Substitutions in a minibinder against a stress-response A/B barrel protein

The target is a stress-response A/B barrel domain-containing protein.

Target sequence: MIQRTVLVKFAETTTEEQLQEVVTRFKALESHLKGIVDLQAGLNFAEKSKEYQVVLMVRFENRAALDAYVENAEHQAVAAYIRENGRVDSIGVDIEI

Starting binder: GRRRLEANVVFDAEKGDTVDAFVVLRVVEGGEESFRVLRVEKPASGYGVLTEEDIERILELFRENAPDFDEEDLRQLRRLLEELRRRMERQ

A model of the two together, with the target as the first chain:
């Protein structure tokens, strides 16, 4: 089983509505992709933290499911929305669990 | 407490002689979920390792950066971090 954790930082001009839309789009991926054990997404509520506002945690059955997710058009569309709406940085970490 | 917590620690790729450990806390309260994320910088030699000193530092940083957490929440977080430490040691 593989866990992917993604933290996304957005520009100060990105609105809370836009951040929530990213969360909504991430959550929608679970129903459209095979091999996802679970998916959790939400906003980082640490008030003093200005670094990473959106969190995604996805667990995949195996490496093949992760590879299919990376290639998936719906996932690519979420990535495009993120880029278009003020992405400044992201941290992506994959671990075997 | 009314809150259910889940804790994860993930290590980013090293940047020279240091590595970032991200403590990702999932908080469920009243059916709603939220996240708390804290970045902890460590020496690269500390990749994949969680020490008692790290746990104390993480708890202090959460106390400072999540003032809505009471002492019961912090005790739950300590238990979760100790369990993570034990699991990491067995690998």
């Amino acid at each position: 089983m593989i866990q992917r954790t993604v933290l996304v930082k957005f520009a100060e001009t990105t609105t809370e509505e836009q951040l929530q839309e990213v969360v909504t789009r991430f959550k929608a991926l679970e129903s459209h992709l095979k091999g996802i054990v679970d998916l959790q997404a939400g906003l980082n509520f640490a008030e003093k933290s200005k670094e990473y506002q959106v969190v995604l945690m996805v667990r995949f059955e195996n490496r093949a499911a992760l590879d299919a997710y990376v290639e998936n058009a719906e996932h690519q569309a979420v990535a495009a929305y993120i880029r278009e709406n003020g992405r400044v940085d992201s941290i992506g970490v994959d671990i075997e669990i | 407490g009314r809150r259910r917590l889940e804790a994860n620690v993930v290590f980013d790729a090293e940047k020279g002689d240091t590595v970032d450990a991200f403590v990702v806390l999932r908080v469920v309260e009243g059916g709603e979920e939220s996240f708390r994320v804290l970045r902890v910088e460590k020496p690269a030699s500390g990749y994949g390792v969680l020490t008692e000193e790290d746990i104390e530092r993480i708890l202090e940083l959460f106390r400072e950066n999540a003032p809505d957490f009471d002492e019961e929440d912090l005790r739950q977080l300590r238990r979760l971090l100790e369990e993570l430490r034990r699991r990491m040691e067995r690998q």

All structures here are predicted, and every binding outcome is computed from them rather than measured.

1. The first variant combines N8L, F11L, R26K and V37P. In the starting binder, Asn8 touches target Met57, Phe11 grazes target Val93, and Arg26 meets target Gln40. Binder Val37 rests against target Leu7 and Asn44, its backbone hydrogen-bonded to the latter. The combination seems to diminish predicted affinity, and no reliable pose emerges. Proline lacks an amide hydrogen and may disrupt the binder's third strand, but no substitution is isolated here.

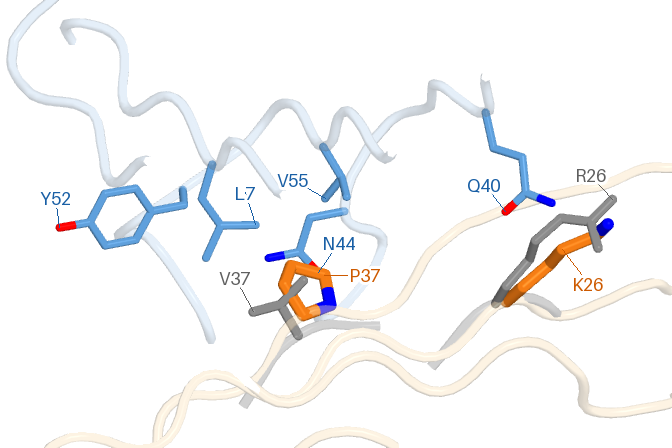
V37P and R26K laid onto the earlier pose near target Leu7, Gln40 and Asn44, with old side chains gray, new ones orange and target residues blue. Each close-up shows one of several predicted models, with close polar atoms joined by dashes; the text goes by what most predictions agree on, which may be fewer bonds.

2. Next come F11Y, D12P, F35D and V37F. Besides Phe11 and Val37, these replace binder Asp12, a loop residue against target Ile91, and binder Phe35, which covers target Gln40, Ala41, Gly42, Val55 and Met57 and pairs its backbone with target Leu43 and Phe45. This binder is predicted to stick far worse than the running best, still the starting design. Its placement is uncertain, though losing the broad Phe35 contact is a plausible contributor.

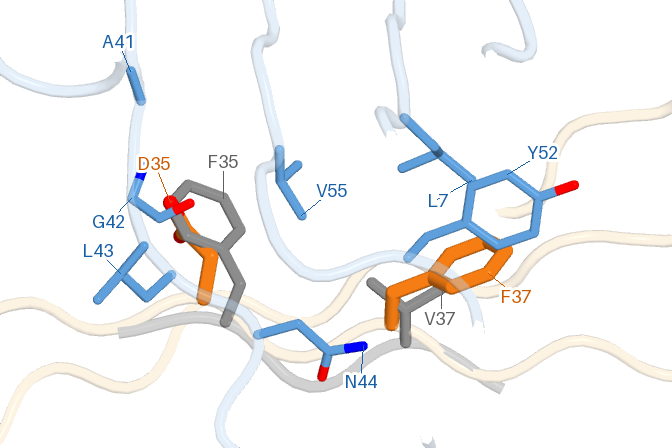
F35D and V37F laid onto the earlier pose near target Leu7, Gly42 and Val55.

3. V37S alone changes the binder valine beside target Leu7 and Asn44. With the running best as the baseline, it lowers predicted affinity. The model cannot settle on a pose, but small, polar serine probably covers the target's leucine less well than valine does.

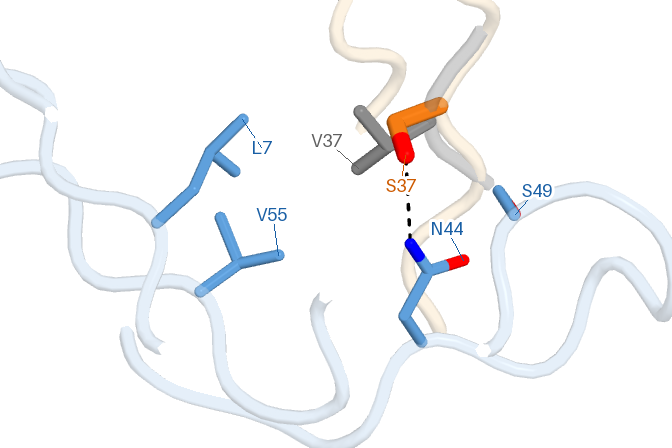
V37S near target Leu7 and Asn44.

4. This variant carries E6L, E33T, S34T and F35D. Binder Glu6 and Glu33 skim target Gln40, with Glu33 also near target Lys27 and Ala41. Binder Ser34 touches target Phe45, and binder Phe35 fills the patch around target Val55. Predicted affinity sinks far below the running best, with no dependable pose. F35D, shared with variant 2, is a suspect, although it again has company.

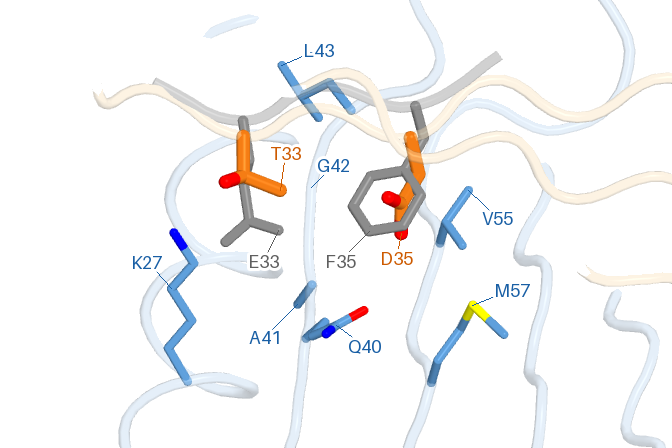
F35D and E33T laid onto the earlier pose near target Lys27, Gln40 and Val55.

5. F22M replaces a ring on the binder's second strand that lies against target Leu7, Tyr52 and Ile91. It seems to diminish computed affinity, and the new contacts are unresolved. Methionine is also hydrophobic, so the ring's flat, rigid shape may be what matters.

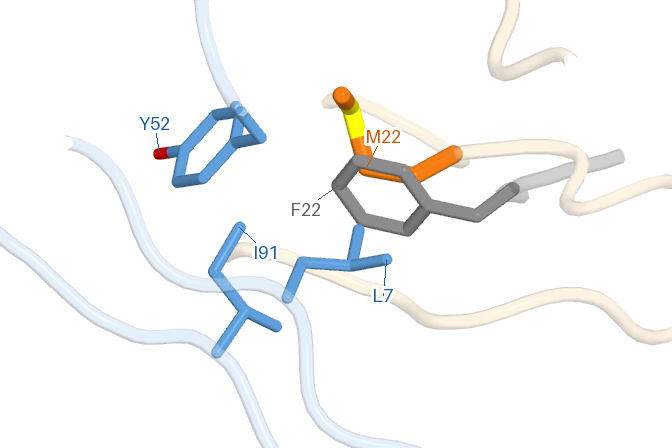
F22M near target Leu7, Tyr52 and Ile91.

6. N65D alters an asparagine in the binder's first helix that touches target Lys48. The binder bearing it is predicted to stick better than the running best, and N65D is carried forward. Asp65 contacts target Ala46 and hydrogen-bonds to the backbone of target Glu47. Elsewhere, binder Asn8 gains a hydrogen bond to target Thr5, while binder Arg39 loses its salt bridge to target Glu51. A carboxylate readily accepts hydrogen bonds from backbone amides, which likely suits this target loop.

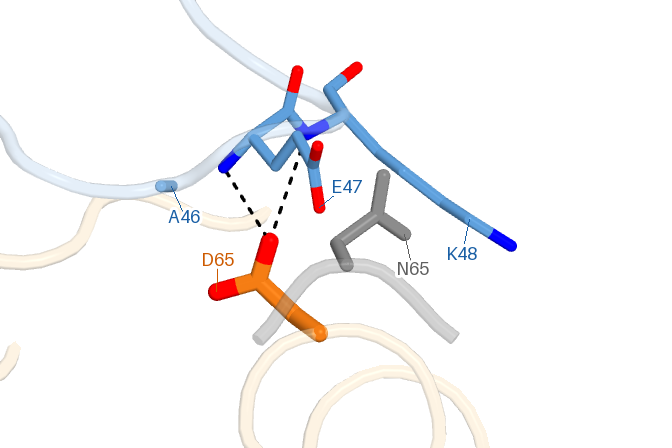
N65D near target Ala46, Glu47 and Lys48.

7. R39Q removes the charge from a third-strand binder residue that now only brushes target Ser49. Against the running best, it keeps modelled affinity about at baseline and is not retained. Gln39 lightly touches target Ser49 and Glu51. With the salt bridge already gone, there is probably little to lose.

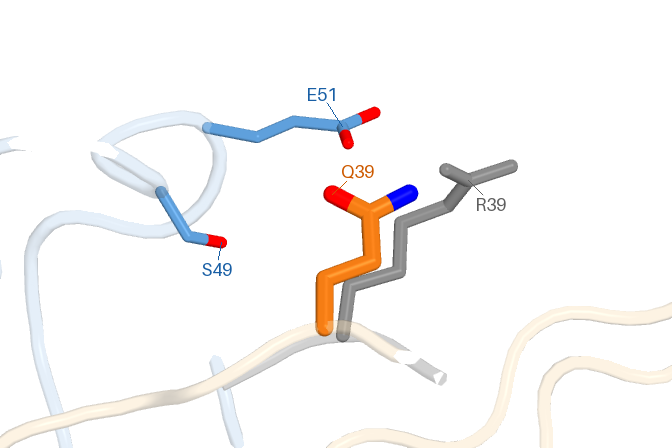
R39Q near target Ser49 and Glu51.

8. R26Q shortens the second-strand binder residue lying against target Gln40. This variant's predicted affinity stays roughly level with the running best, so Arg26 remains. Glutamine keeps the same partner, suggesting that the contact needs no positive charge.

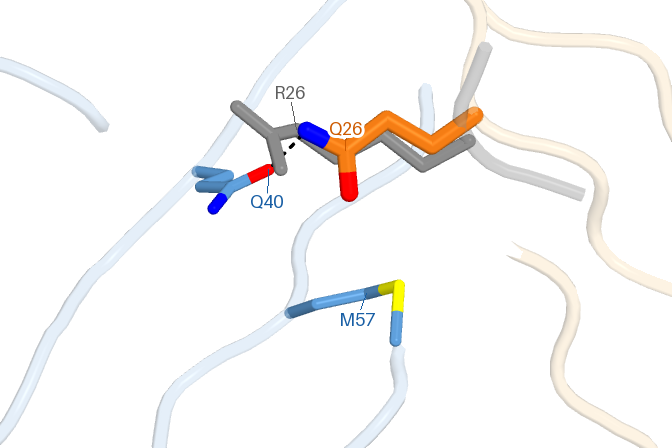
R26Q near target Gln40 and Met57.

9. F35E puts an acid in place of the binder ring spanning target Gln40 to Gly42, Val55 and Met57. It seems to diminish predicted affinity sharply, leaving no trustworthy pose. Position 35 is now isolated, and the likely cost is both lost hydrophobic packing and a charge pressed against a largely nonpolar surface.

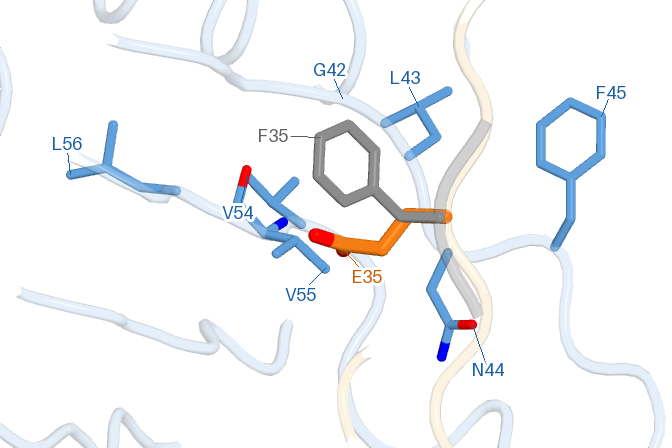
F35E laid onto the earlier pose near target Gly42, Leu43 and Val55.

10. R87W changes an arginine in the binder's second helix that touches the target's last residue, Ile97. This binder is expected to stick about as well as the running best, which stands. Trp87 contacts target Ile95 and hydrogen-bonds to the backbone of target Glu96, perhaps merely trading one peripheral interaction for another.

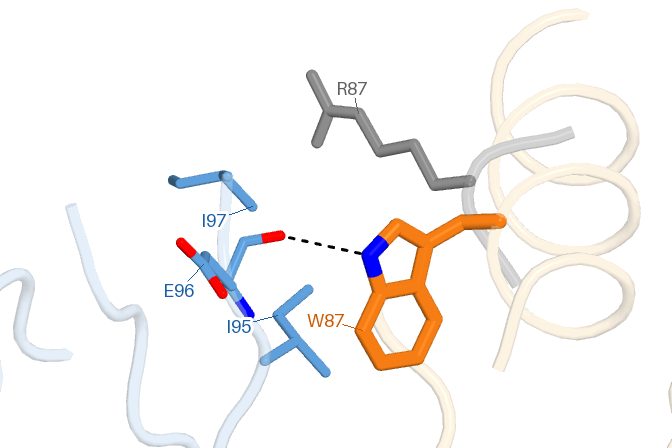
R87W near target Ile95, Glu96 and Ile97.

11. D65Y replaces the binder aspartate that meets target Ala46 and the backbone of target Glu47. Relative to the running best, it lowers computed affinity. Tyr65 only grazes Glu47 and the hydrogen bond disappears, although binder Arg39 regains its salt bridge. The target loop apparently prefers a compact acceptor to a bulky ring.

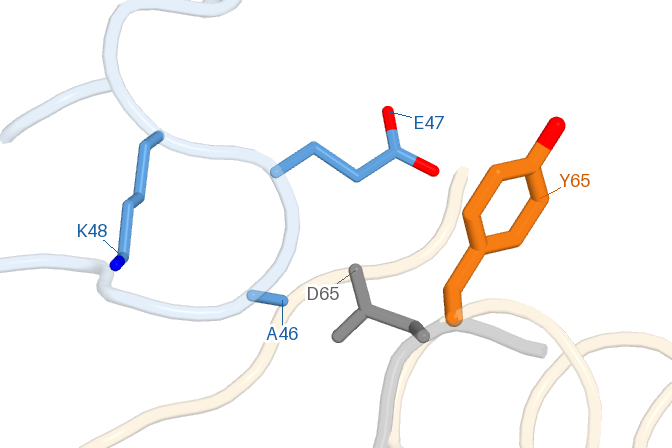
D65Y near target Ala46, Glu47 and Lys48.

12. F22L returns to the binder ring that contacts target Leu7, Tyr52 and Ile91. The variant's predicted affinity sinks below the running best, and its docking is uncertain. Neither leucine nor methionine matches phenylalanine, which strengthens the inference that an aromatic face suits the patch beside target Tyr52.

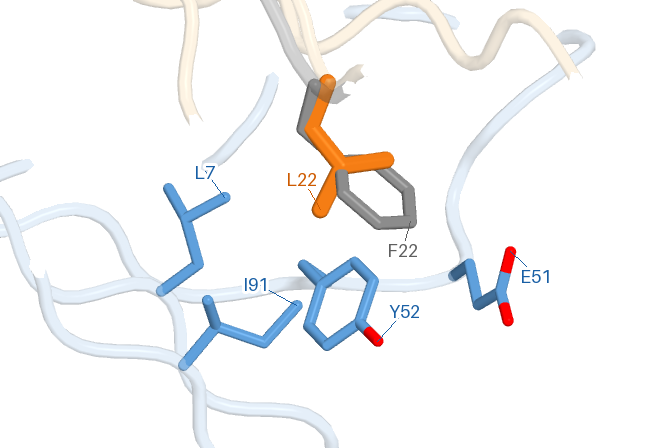
F22L near target Leu7, Tyr52 and Ile91.

13. L38N changes a third-strand binder leucine with only a glancing contact to target Ser49. It seems to leave modelled affinity intact and is not adopted. Asn38 has no persistent partner. Side chains alternate faces along a strand, so this one probably points away from the surface that binder Val37 covers.

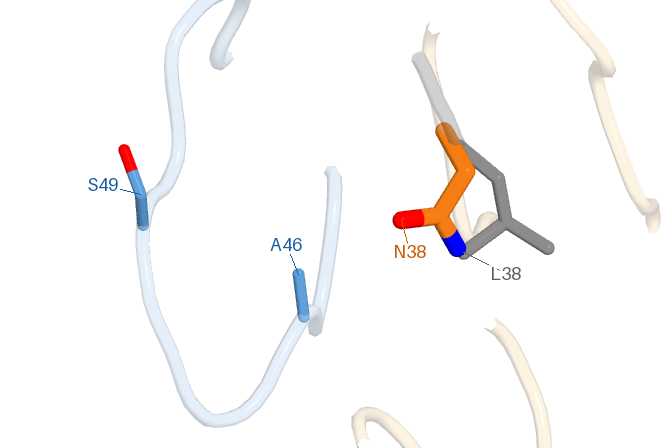
L38N near target Ala46 and Ser49.

14. F35N places a neutral amide where the binder's ring covers target Gly42, Val55 and their neighbors. The resulting binder is predicted to stick far worse than the running best and cannot be placed reliably. Charge alone therefore seems insufficient to explain F35E, since both substitutions remove a large hydrophobic side chain.

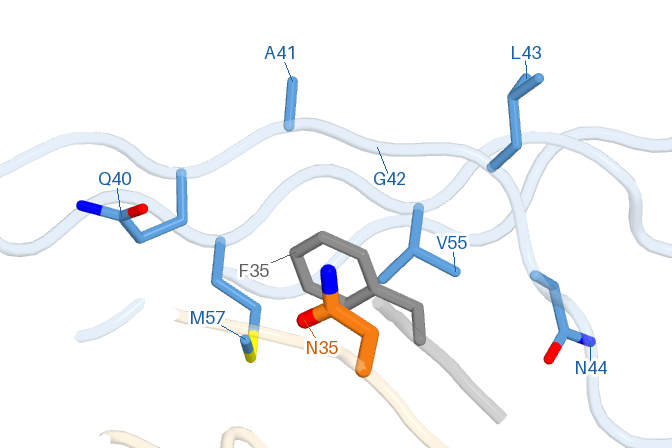
F35N near target Gly42, Val55 and Met57.

15. V10Y enlarges a valine on the binder's first strand that currently touches target Thr5, Ile91 and Gly92. With the running best as the baseline, it greatly lowers predicted affinity. No clear pose shows why, but tyrosine may be too large for the space against the target's sheet.

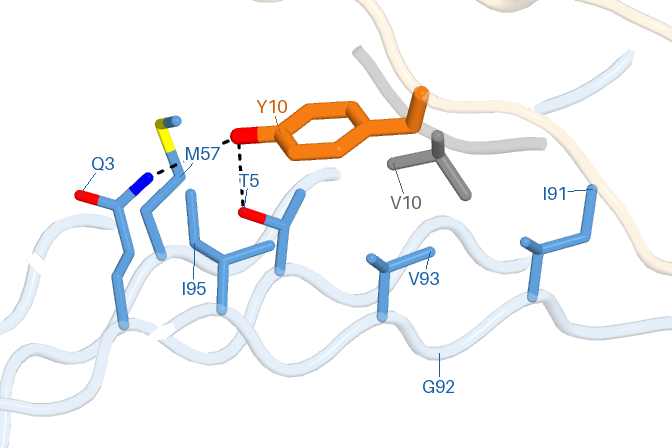
V10Y near target Thr5, Ile91 and Gly92.

16. V37H introduces an imidazole ring where binder Val37 meets target Leu7 and Asn44 and hydrogen-bonds through its backbone to target Asn44 and Ser49. Computed affinity sinks far below the running best, and the binding geometry is unresolved. Histidine is both bulkier and more polar than valine, and either property could be responsible.

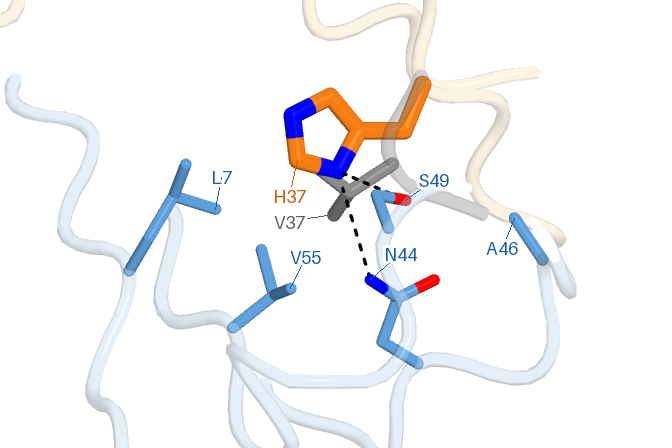
V37H near target Leu7, Asn44 and Ser49.

17. R36M replaces a third-strand binder arginine that touches target Ala46. It seems to enhance predicted affinity greatly, and joins N65D in the running best. Met36 lies against both Phe45 and Ala46 of the target. Binder Val27 also reaches Phe45, and binder Phe35 recovers its backbone pairing with target Leu43. A flexible, uncharged chain probably fits against the target's aromatic ring better and helps the strand settle.

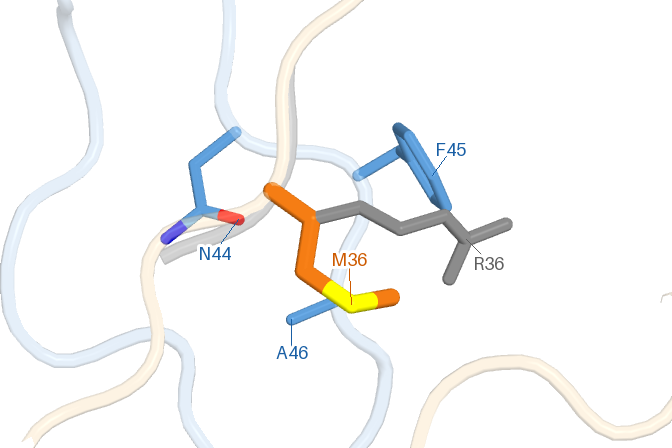
R36M near target Asn44, Phe45 and Ala46.

18. E32K, V37I, G46E and A66D arrive together. Binder Glu32 and Gly46 have no lasting target contact, Val37 sits against target Leu7 and Asn44, and binder Ala66 brushes target Phe45. This binder is predicted to stick better than the running best, and all four are kept. Ile37 preserves valine's contacts and adds target Tyr52, while Asp66 rests against target Phe45. Binder Lys32 and Glu46 find no steady partner. Elsewhere, binder Val24 meets target Met57, binder Asp65 pairs its backbone with target Glu47, and binder Phe69 leaves target Phe45. Isoleucine's extra carbon plausibly helps, but the gain belongs to the group.

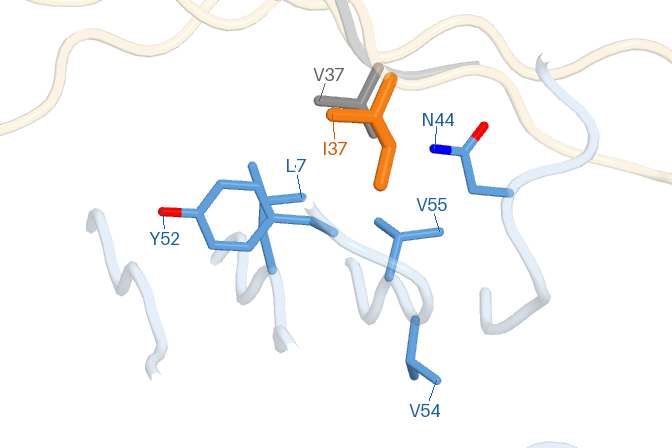
V37I near target Leu7, Asn44 and Tyr52.

Variant 18 is the best design overall, with predicted binding far better than the start and a confidently modelled interface. It carries E32K, R36M, V37I, G46E, N65D and A66D.

Final binder: GRRRLEANVVFDAEKGDTVDAFVVLRVVEGGKESFMILRVEKPASEYGVLTEEDIERILELFREDDPDFDEEDLRQLRRLLEELRRRMERQ

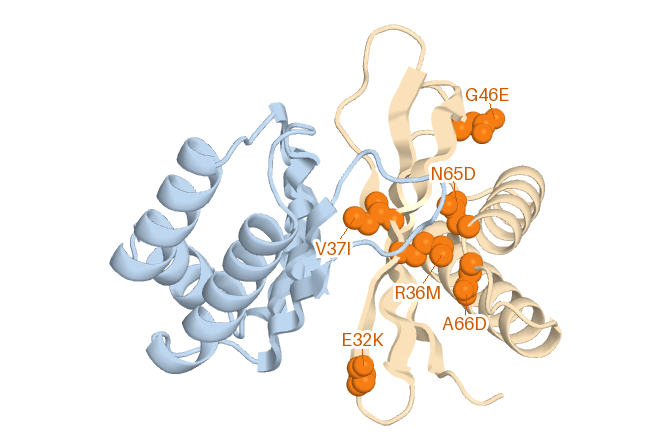
The final complex, with the target pale blue, the binder pale orange and side chains that differ from the start as orange spheres.

The predictions favor a binder whose third strand pairs with the target backbone at Leu43 and Phe45 and presents a run of hydrophobic side chains. That means phenylalanine at binder position 35, methionine at 36 against target Phe45, and a beta-branched valine or isoleucine at 37 against target Leu7. Around this core, they favor phenylalanine at binder position 22, a compact residue such as valine at 10, and aspartate at 65 to hydrogen-bond with the target loop from Glu47 to Ser49.

They disfavor polar or acidic replacements at binder position 35, serine or histidine at 37, methionine or leucine at 22, and tyrosine at 10 or 65. Binder positions 26, 38, 39 and 87 each tolerate the one substitution tried, so the predicted interface appears to depend less on their original side chains.